Substitutions in a minibinder against a Variovorax DUF3077 protein

Target, a DUF3077 domain-containing protein from Variovorax: MAESSNTAHDSAEFKPFVWNPPEGLDHKERRYALFLNDARDVVQGAHTLMELLAWDEDRRDEACSSNGPAPLLGAADRASLQRLAIASLGMLHADIECQCEGLEKAR

Starting minibinder, 81 residues: MDKRFILKILKRISRLLRKLSRRAARRGGDPEFKRLSNAAADAIDRVSDAVNGGEDVFSPWVKLVFAIAKLLELAYREDKR

Predicted complex (target, then binder):
């Protein structure tokens, strides 16, 4: 199926899921809702990256056995994606620690 | 996270993005791939700006991860064809 160059479609498909907080949330609740939205997207992205790395490994095993086409990702590419996923989870973890620290200070 | 470490990751991802873009161009230049590649490149710029400006890196980083994941899903789908 040939897709037309529709720029409106481009904007809608790329953006991570954006949940708008309901009315009536106070300042702290709104900040947490926005954080949860970002955390959801990071978890989804990292999960997808790990799935892709697993698929690439299976594909490489098949290519070696069957003399198939060159793999999409080289070793350096896979290492880069692993680092991206590791850094993403590290950043999320640090943000969670900041949220926890903020709650303790508000006591 | 060490800012130098973040910038090094961005450099490595930029190289991967260029490699995938060249591959897509050889296969006829899928418009969806080009759109996602541009979004990923824009996200890289935003992360770099945030790192260099001492701003919050997390939000633009989220967009980068998502864009790269979607781009790779597309690349693998097209490779099966």
């Amino acid at each position: 199926m040939a897709e037309s160059s529709n720029t409106a479609h481009d904007s809608a498909e790329f953006k991570p899921f954006v949940w708008n907080p309901p009315e009536g949330l106070d300042h702290k609740e709104r900040r947490y809702a926005l954080f949860l939205n970002d955390a959801r997207d990071v978890v989804q992205g990292a999960h997808t990256l790990m799935e892709l790395l697993a698929w690439d490994e299976d594909r490489r095993d098949e290519a070696c056995s069957s003399n198939g086409p060159a793999p999409l990702l080289g070793a350096a590419d896979r290492a880069s994606l692993q680092r991206l996923a590791i850094a993403s989870l590290g950043m999320l973890h640090a943000d969670i620690e900041c949220q926890c620290e903020g709650l303790e200070k508000a006591r | 996270m060490d800012k130098r470490f973040i910038l090094k990751i961005l450099k490595r991802i930029s190289r991967l993005l260029r490699k995938l873009s060249r591959r897509a161009a050889r296969r006829g230049g899928d418009p969806e791939f080009k759109r996602l590649s541009n979004a990923a490149a824009d996200a890289i710029d935003r992360v770099s700006d945030a790192v260099n400006g001492g701003e919050d890196v997390f939000s633009p980083w989220v967009k980068l991860v998502f864009a790269i994941a979607k781009l790779l899903e597309l690349a693998y789908r097209e490779d099966k064809r």

The site was mostly helical. Target V42, L49, L52, L81, L84, M91 and L92 formed a hydrophobic surface, with small G45 among them and loop residues F14, L72 and L73 alongside. Target D38, D41, R59, D77 and R83 supplied charges. The binder laid its first and third helices against this surface, with W61 hydrogen-bonded to target S88.

All structures and outcomes here are computational predictions, not measurements, and only experiments could confirm them. Substitutions always refer to the binder, and each design was compared with the template, meaning the best sequence up to that point.

1. R23I, V62L and V65I ranked far lower than the starting template. Binder R23 had rested on target L72, V62 on target D41 and V42, and V65 on target G45 and L84. The two enlarged valine positions may have crowded the interface, but no reliable pose emerged to show this.

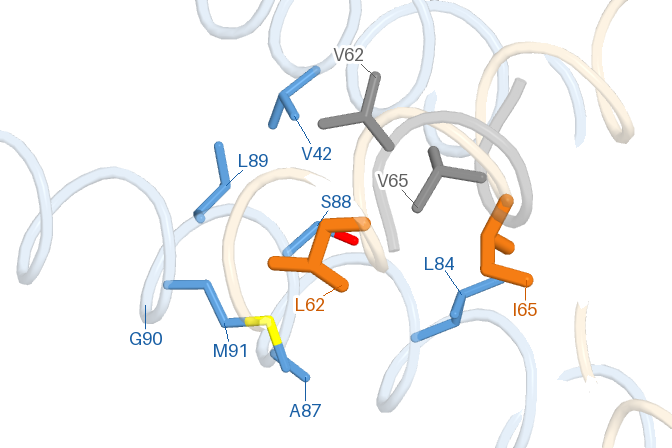
V65I and V62L overlaid on the template's pose near target V42, L84 and M91, with old side chains gray, new ones orange and target residues blue. Here and below, any dashes link polar atoms that lie close in one sampled model; some don't hold up in repeat predictions, and the text doesn't count them.

2. R12D, V62I and F66N were predicted to improve binding and became the template. D12 removed a positive charge beside target R83, although binder K8 now sat near that arginine. I62 kept the valine's contacts and added target D38. N66 only grazed target F14, D41 and G45, where phenylalanine had covered target F14 through P16. Less repulsion and fuller packing at 62 could both have contributed.

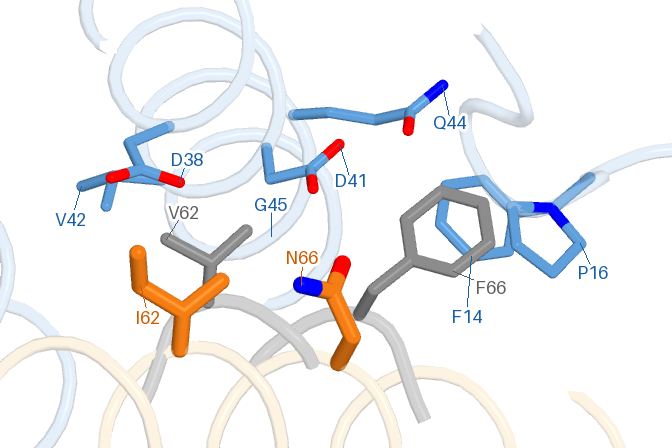
V62I and F66N with target F14, D38, D41 and V42.

3. With D12Y, K19R and V65P, the design ranked much lower and had no dependable pose. Binder K19 had paired with target D77, and arginine kept that charge, while tyrosine removed the acid near target R83. Proline was the likeliest problem, since it breaks backbone hydrogen bonding within a helix.

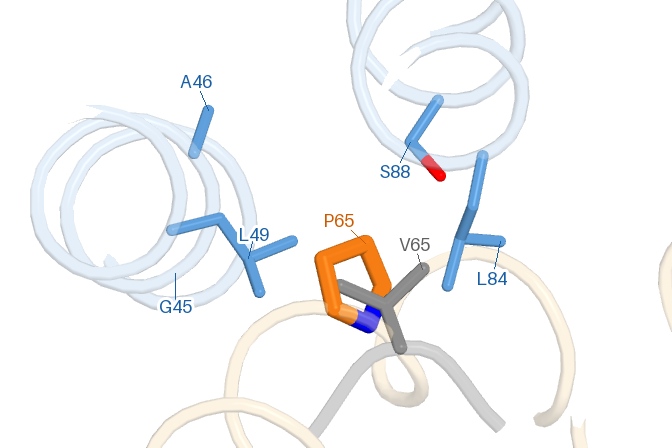
V65P with target G45, L49 and L84.

4. D12M and V65A were predicted to impair binding severely. The binder could not be placed with confidence. Alanine suits helices but may have left a gap over target G45, which has no side chain to fill it. The lost charge at 12 was another possible cause.

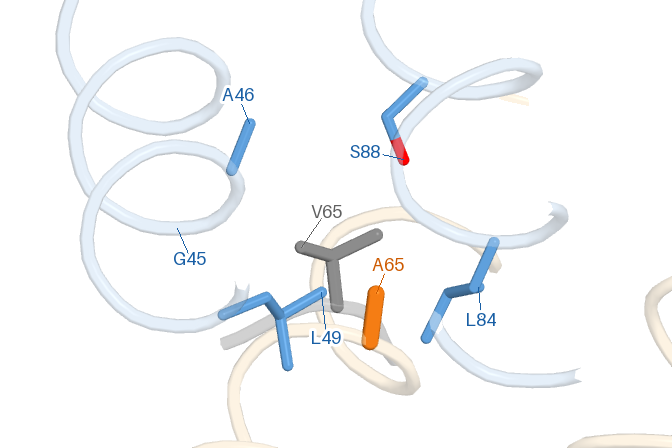
V65A overlaid on the template's pose by target G45 and L84.

5. R23H, L64I and A69M ranked far lower, again without a credible complex. Binder R23 had lain on target L72, and L64 had only brushed target L84. Binder A69 had fitted against target T48 and L49, where a long methionine may have lacked room.

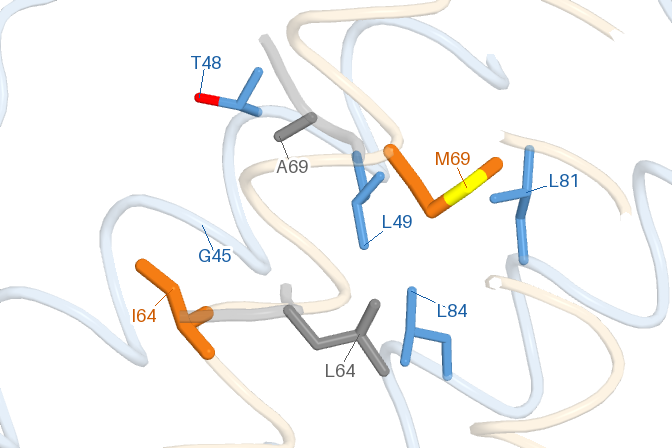
A69M and L64I overlaid on the template's pose near target T48, L49 and L84.

6. I9L, K19R and D79E left the ranking about level, so the template stayed. L9 kept target R83 and exchanged target L84 for S80. R19 and E79 preserved the salt bridges to target D77 and R59, suggesting that both pairs tolerated a longer side chain. Binder I6 lost target M91, and binder K8 moved clear of target R83.

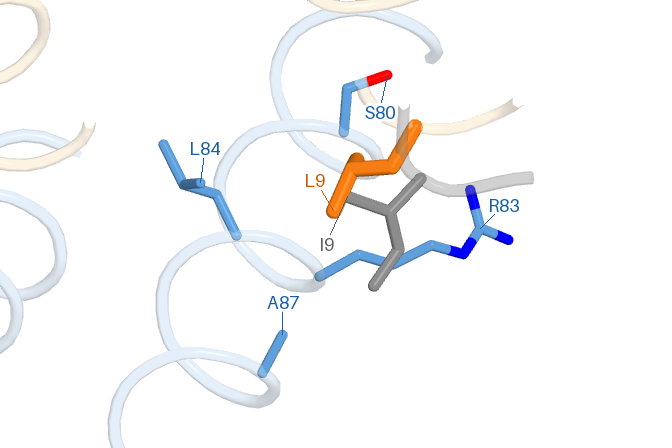
I9L with target S80, R83 and L84.

7. Predicted binding hardly changed with R23Q, K70Q and D79S, and they were not kept. The glutamines made only faint contact with target L72 and F14, respectively, where the longer originals had packed. S79 replaced the salt bridge to target R59 with a hydrogen bond. None of the three charges appeared essential.

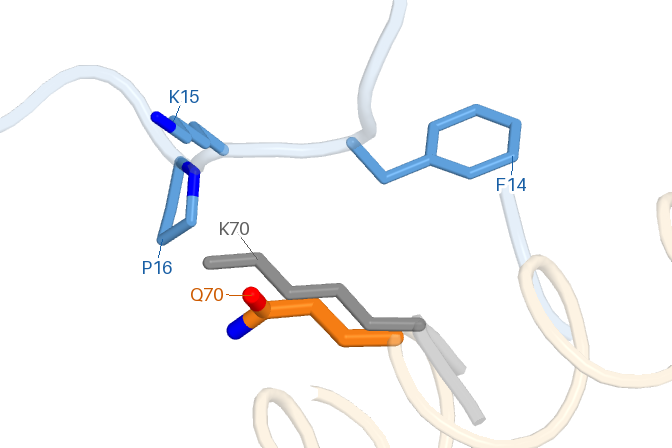
K70Q with target F14, K15 and P16.

8. I13L, K34E and D79A ranked much lower. L13 retained target L84 but lost target S80, while A79 gave up the salt bridge and merely skimmed target W55 and R59. Unlike serine, alanine offered the arginine no polar partner, which may have mattered. Position 34, on the second helix, had no consistent target contact before or after.

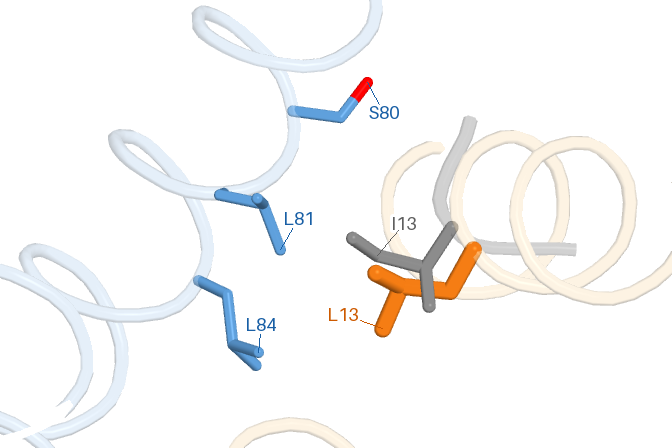
I13L with target S80, L81 and L84.

9. K19T, R23Q and V65A were predicted to impair binding greatly, and no trustworthy pose remained. R23Q had been tolerated in design 7, so suspicion fell on the other two. Threonine could not form the salt bridge to target D77, and alanine again reduced the bulk facing target G45 and L84.

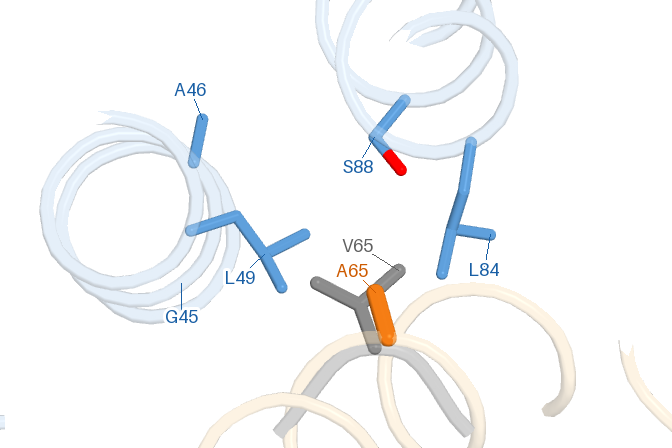
V65A with target G45, A46 and L84.

10. F5E, F58W and Y76K ranked about even with the template, which was retained. E5 lost the phenylalanine's faint contact with target R83 and A87. W58 still covered target V42, M91 and L92, but no longer D38. K76 kept target L52 and W55 while losing target R59, L72, L73 and the hydrogen bond to D56. Binder V57 and A75 gained packing on target M91 and L72, respectively, perhaps compensating.

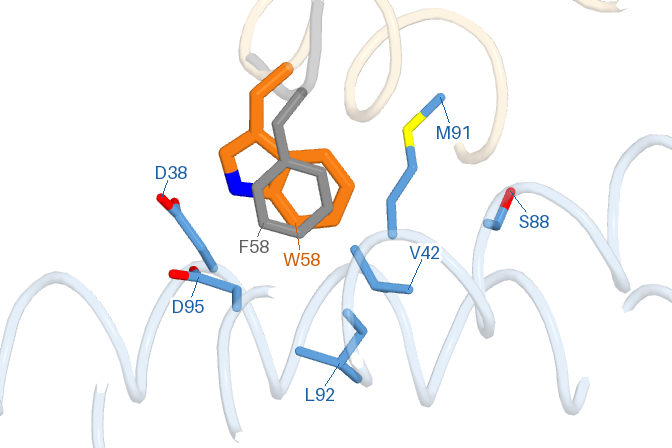
F58W with target V42, M91 and L92.

11. The ranking dropped steeply with L16H, I68W and D79W, and the binder's placement became uncertain. Histidine put a polar ring where binder L16 had met target D77 and L81. Tryptophan may have been too large for the space I68 had occupied against target L84, and at 79 it removed the acid facing target R59.

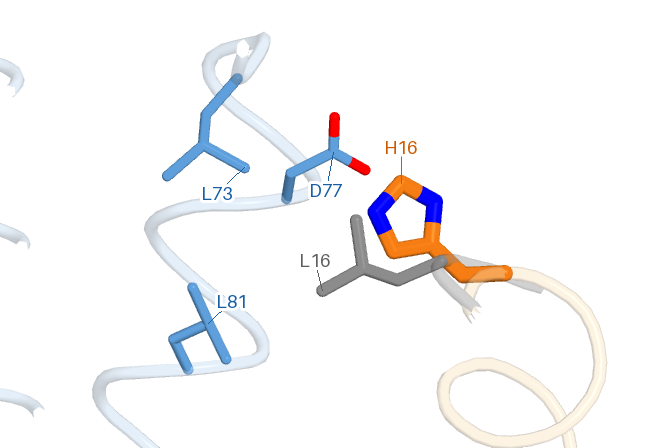
L16H overlaid on the template's pose by target L73, D77 and L81.

12. I62F and Y76N ranked far lower. F62 left target D41 and reached target M91 and L92, while N76 kept only target L52 and W55. Binder F58 lost target V42 and L92, binder W61 lost target A87, and the second helix began touching target F14. The new ring seemed to have displaced its aromatic neighbours and shifted the binder.

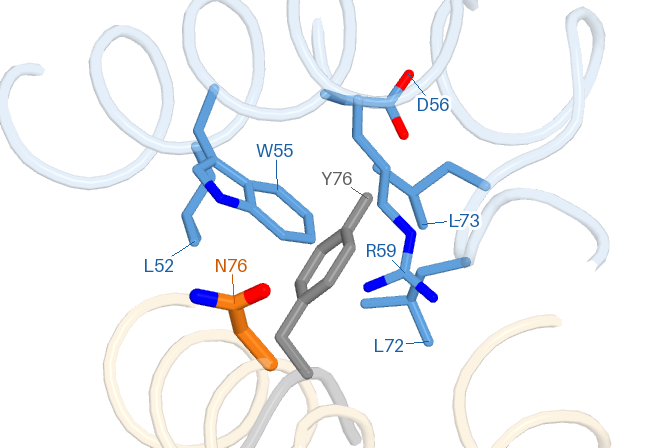
Y76N with target L52, W55, D56 and R59.

13. V57L and Y76W were predicted to impair binding heavily. L57 lost the valine's slight contact with target M91. W76 packed on target L52, W55 and R59 but lost target D56, L72 and L73. Lysine had lost those too without a comparable penalty, so the contacts did not explain the result.

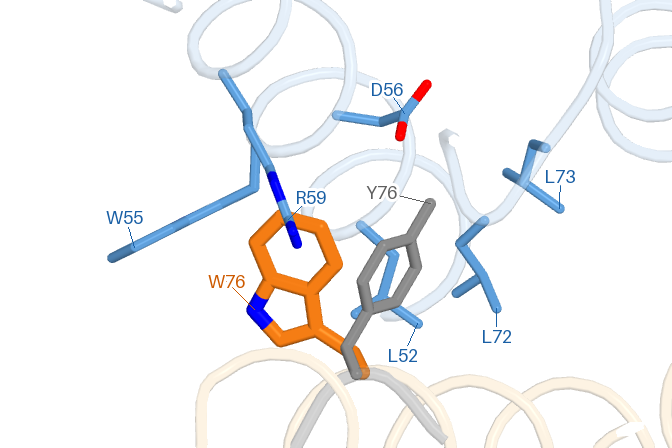
Y76W with target L52, W55 and R59.

14. For L16F and L64K, the rank was much lower and no pose was convincing. Phenylalanine may have overfilled the space beside target D77 and L81. Lysine introduced a charge at a hydrophobic position bordering target L84, which could also have disturbed the binder's own packing.

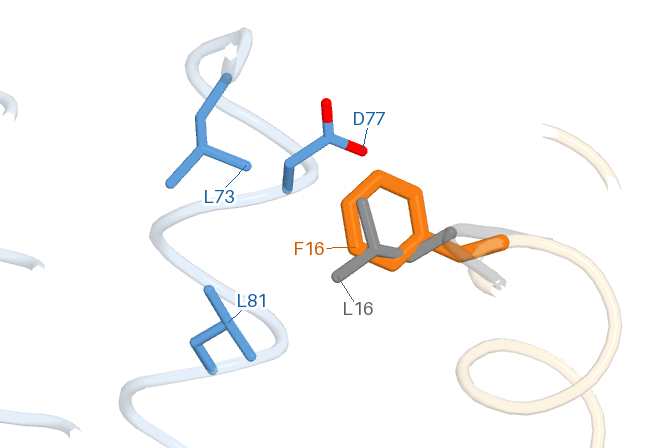
L16F overlaid on the template's pose by target L73, D77 and L81.

15. N66H, I68L and Y76M brought a large drop in rank. H66 grazed only target D41, L68 loosened its hold on target L84, and M76 kept just target L52 and W55. Binder A69 also lost target L49, although binder V57 gained target M91. Since position 76 had the same partners as in design 10, looser central packing was a plausible cause.

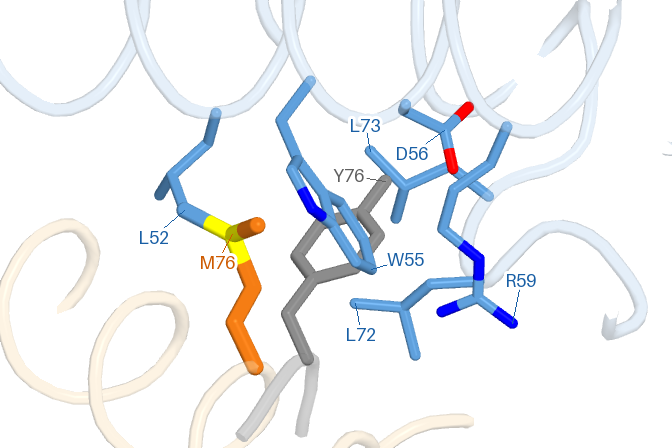
Y76M with target L52, W55 and D56.

16. F5E, E73L and Y76K ranked higher and became the template. E5 and K76 behaved as in design 10, and binder V57 and A75 made the same gains. Binder E73 had touched only target L52, whereas leucine also packed on target F14 and T48, and binder A69 reached F14. Replacing an acid on this largely nonpolar patch probably helped, though design 10 also carried F58W and was not a clean control.

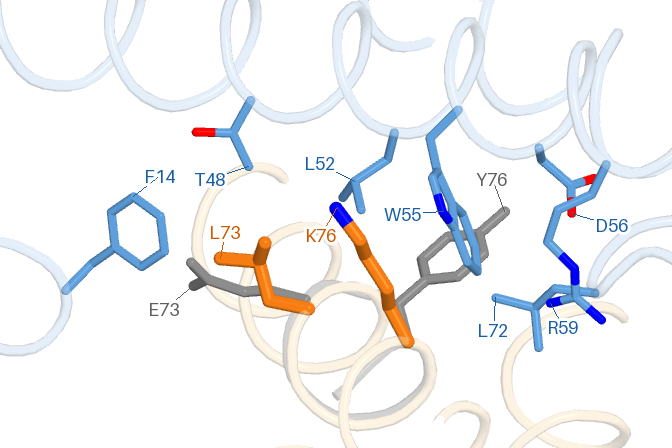
Y76K and E73L with target F14, T48, L52 and W55.

17. S59K and V65L were predicted to improve binding and were carried into the template. Binder S59 had made no lasting contact, but lysine formed a salt bridge with target D38. L65 kept target G45 and L84 and added target V42 and L49. Leucine seemed to span this space better than valine, with a shape that isoleucine, branched close to the backbone, may not have matched. Neither substitution was tested alone.

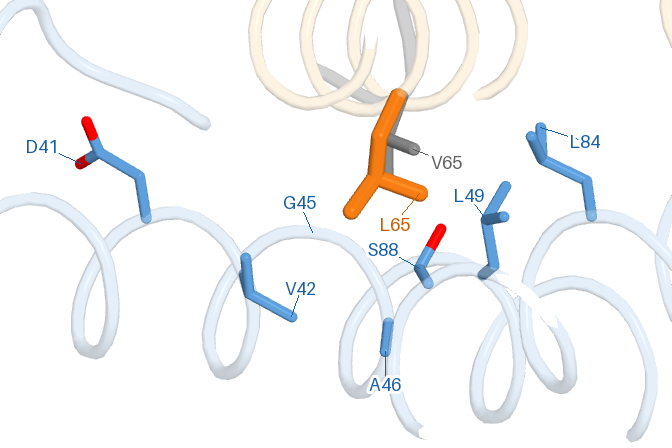
V65L with target V42, G45, L49 and L84.

18. A69V, K70R and A75S made little difference to the rank and were dropped. V69 added target F14 and G45 to T48 and L49, while R70 and S75 stayed on target F14 and L72, respectively. Binder L65 lost target L49 and binder K76 lost target L52, so gains and losses may have cancelled.

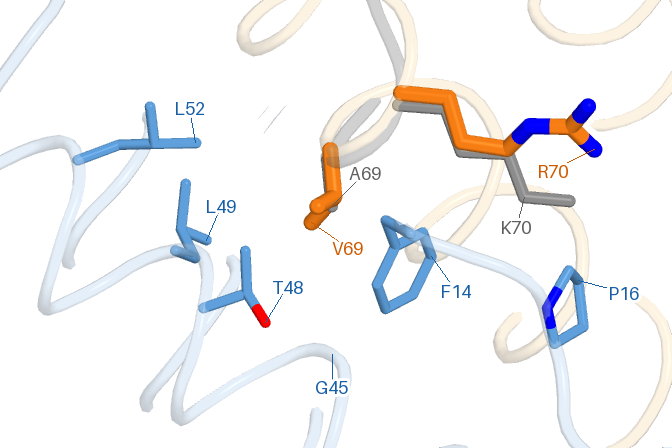
A69V and K70R with target F14, G45, T48 and L49.

19. A39R, K70R and R81Q left predicted binding essentially unchanged, and the template stood. Binder positions 39 and 81 had no persistent target contact in either form. R70 added a hydrogen bond to the backbone of target F14, while binder A69 lost target L49.

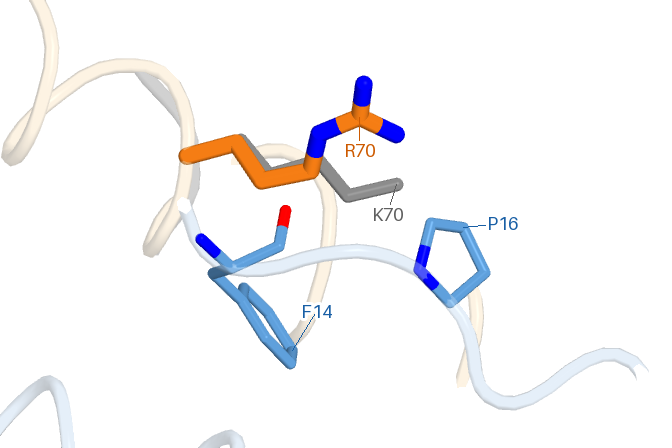
K70R with target F14 and P16.

Design 17 was the best overall. It carried F5E, R12D, S59K, V62I, V65L, F66N, E73L and Y76K, ranked far higher than the start, and had a confidently predicted interface.

Final sequence: MDKREILKILKDISRLLRKLSRRAARRGGDPEFKRLSNAAADAIDRVSDAVNGGEDVFKPWIKLLNAIAKLLLLAKREDKR

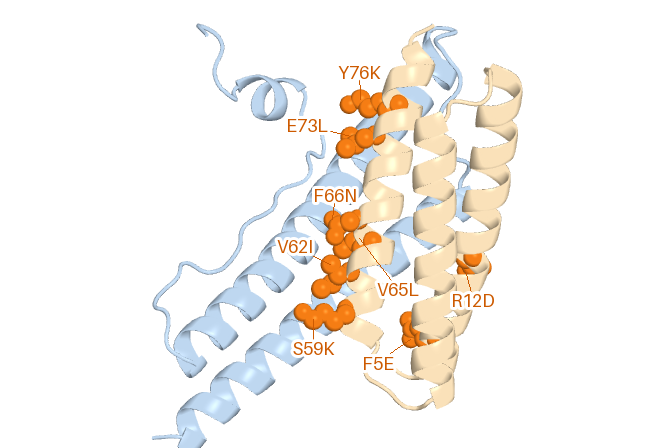
The final complex, with the target pale blue, the binder pale orange and the changed side chains as orange spheres.

The predictions favored a closely fitted hydrophobic face on the binder's third helix. That meant an aromatic at 58 over target M91 and L92, W61 against target L84 and S88, isoleucine at 62 on target V42, and leucine at 65 over target G45. It continued with I68 on target L84, a small residue at 69 by target T48 and L49, and leucine at 73 between target F14 and L52. On the first helix, I13 and L16 covered the target's D77 to L84 stretch.

Around that face, the predictions favored positive residues at 19 and 59 for target D77 and D38, an acid at 12 near target R83, and an acid or serine at 79 for target R59. Tyrosine or lysine served at 76. The substitutions to avoid, all seen only in combinations, were alanine, proline or isoleucine at 65, leucine or phenylalanine at 62, rings at 16 or 68, methionine at 69, and asparagine, tryptophan or methionine at 76.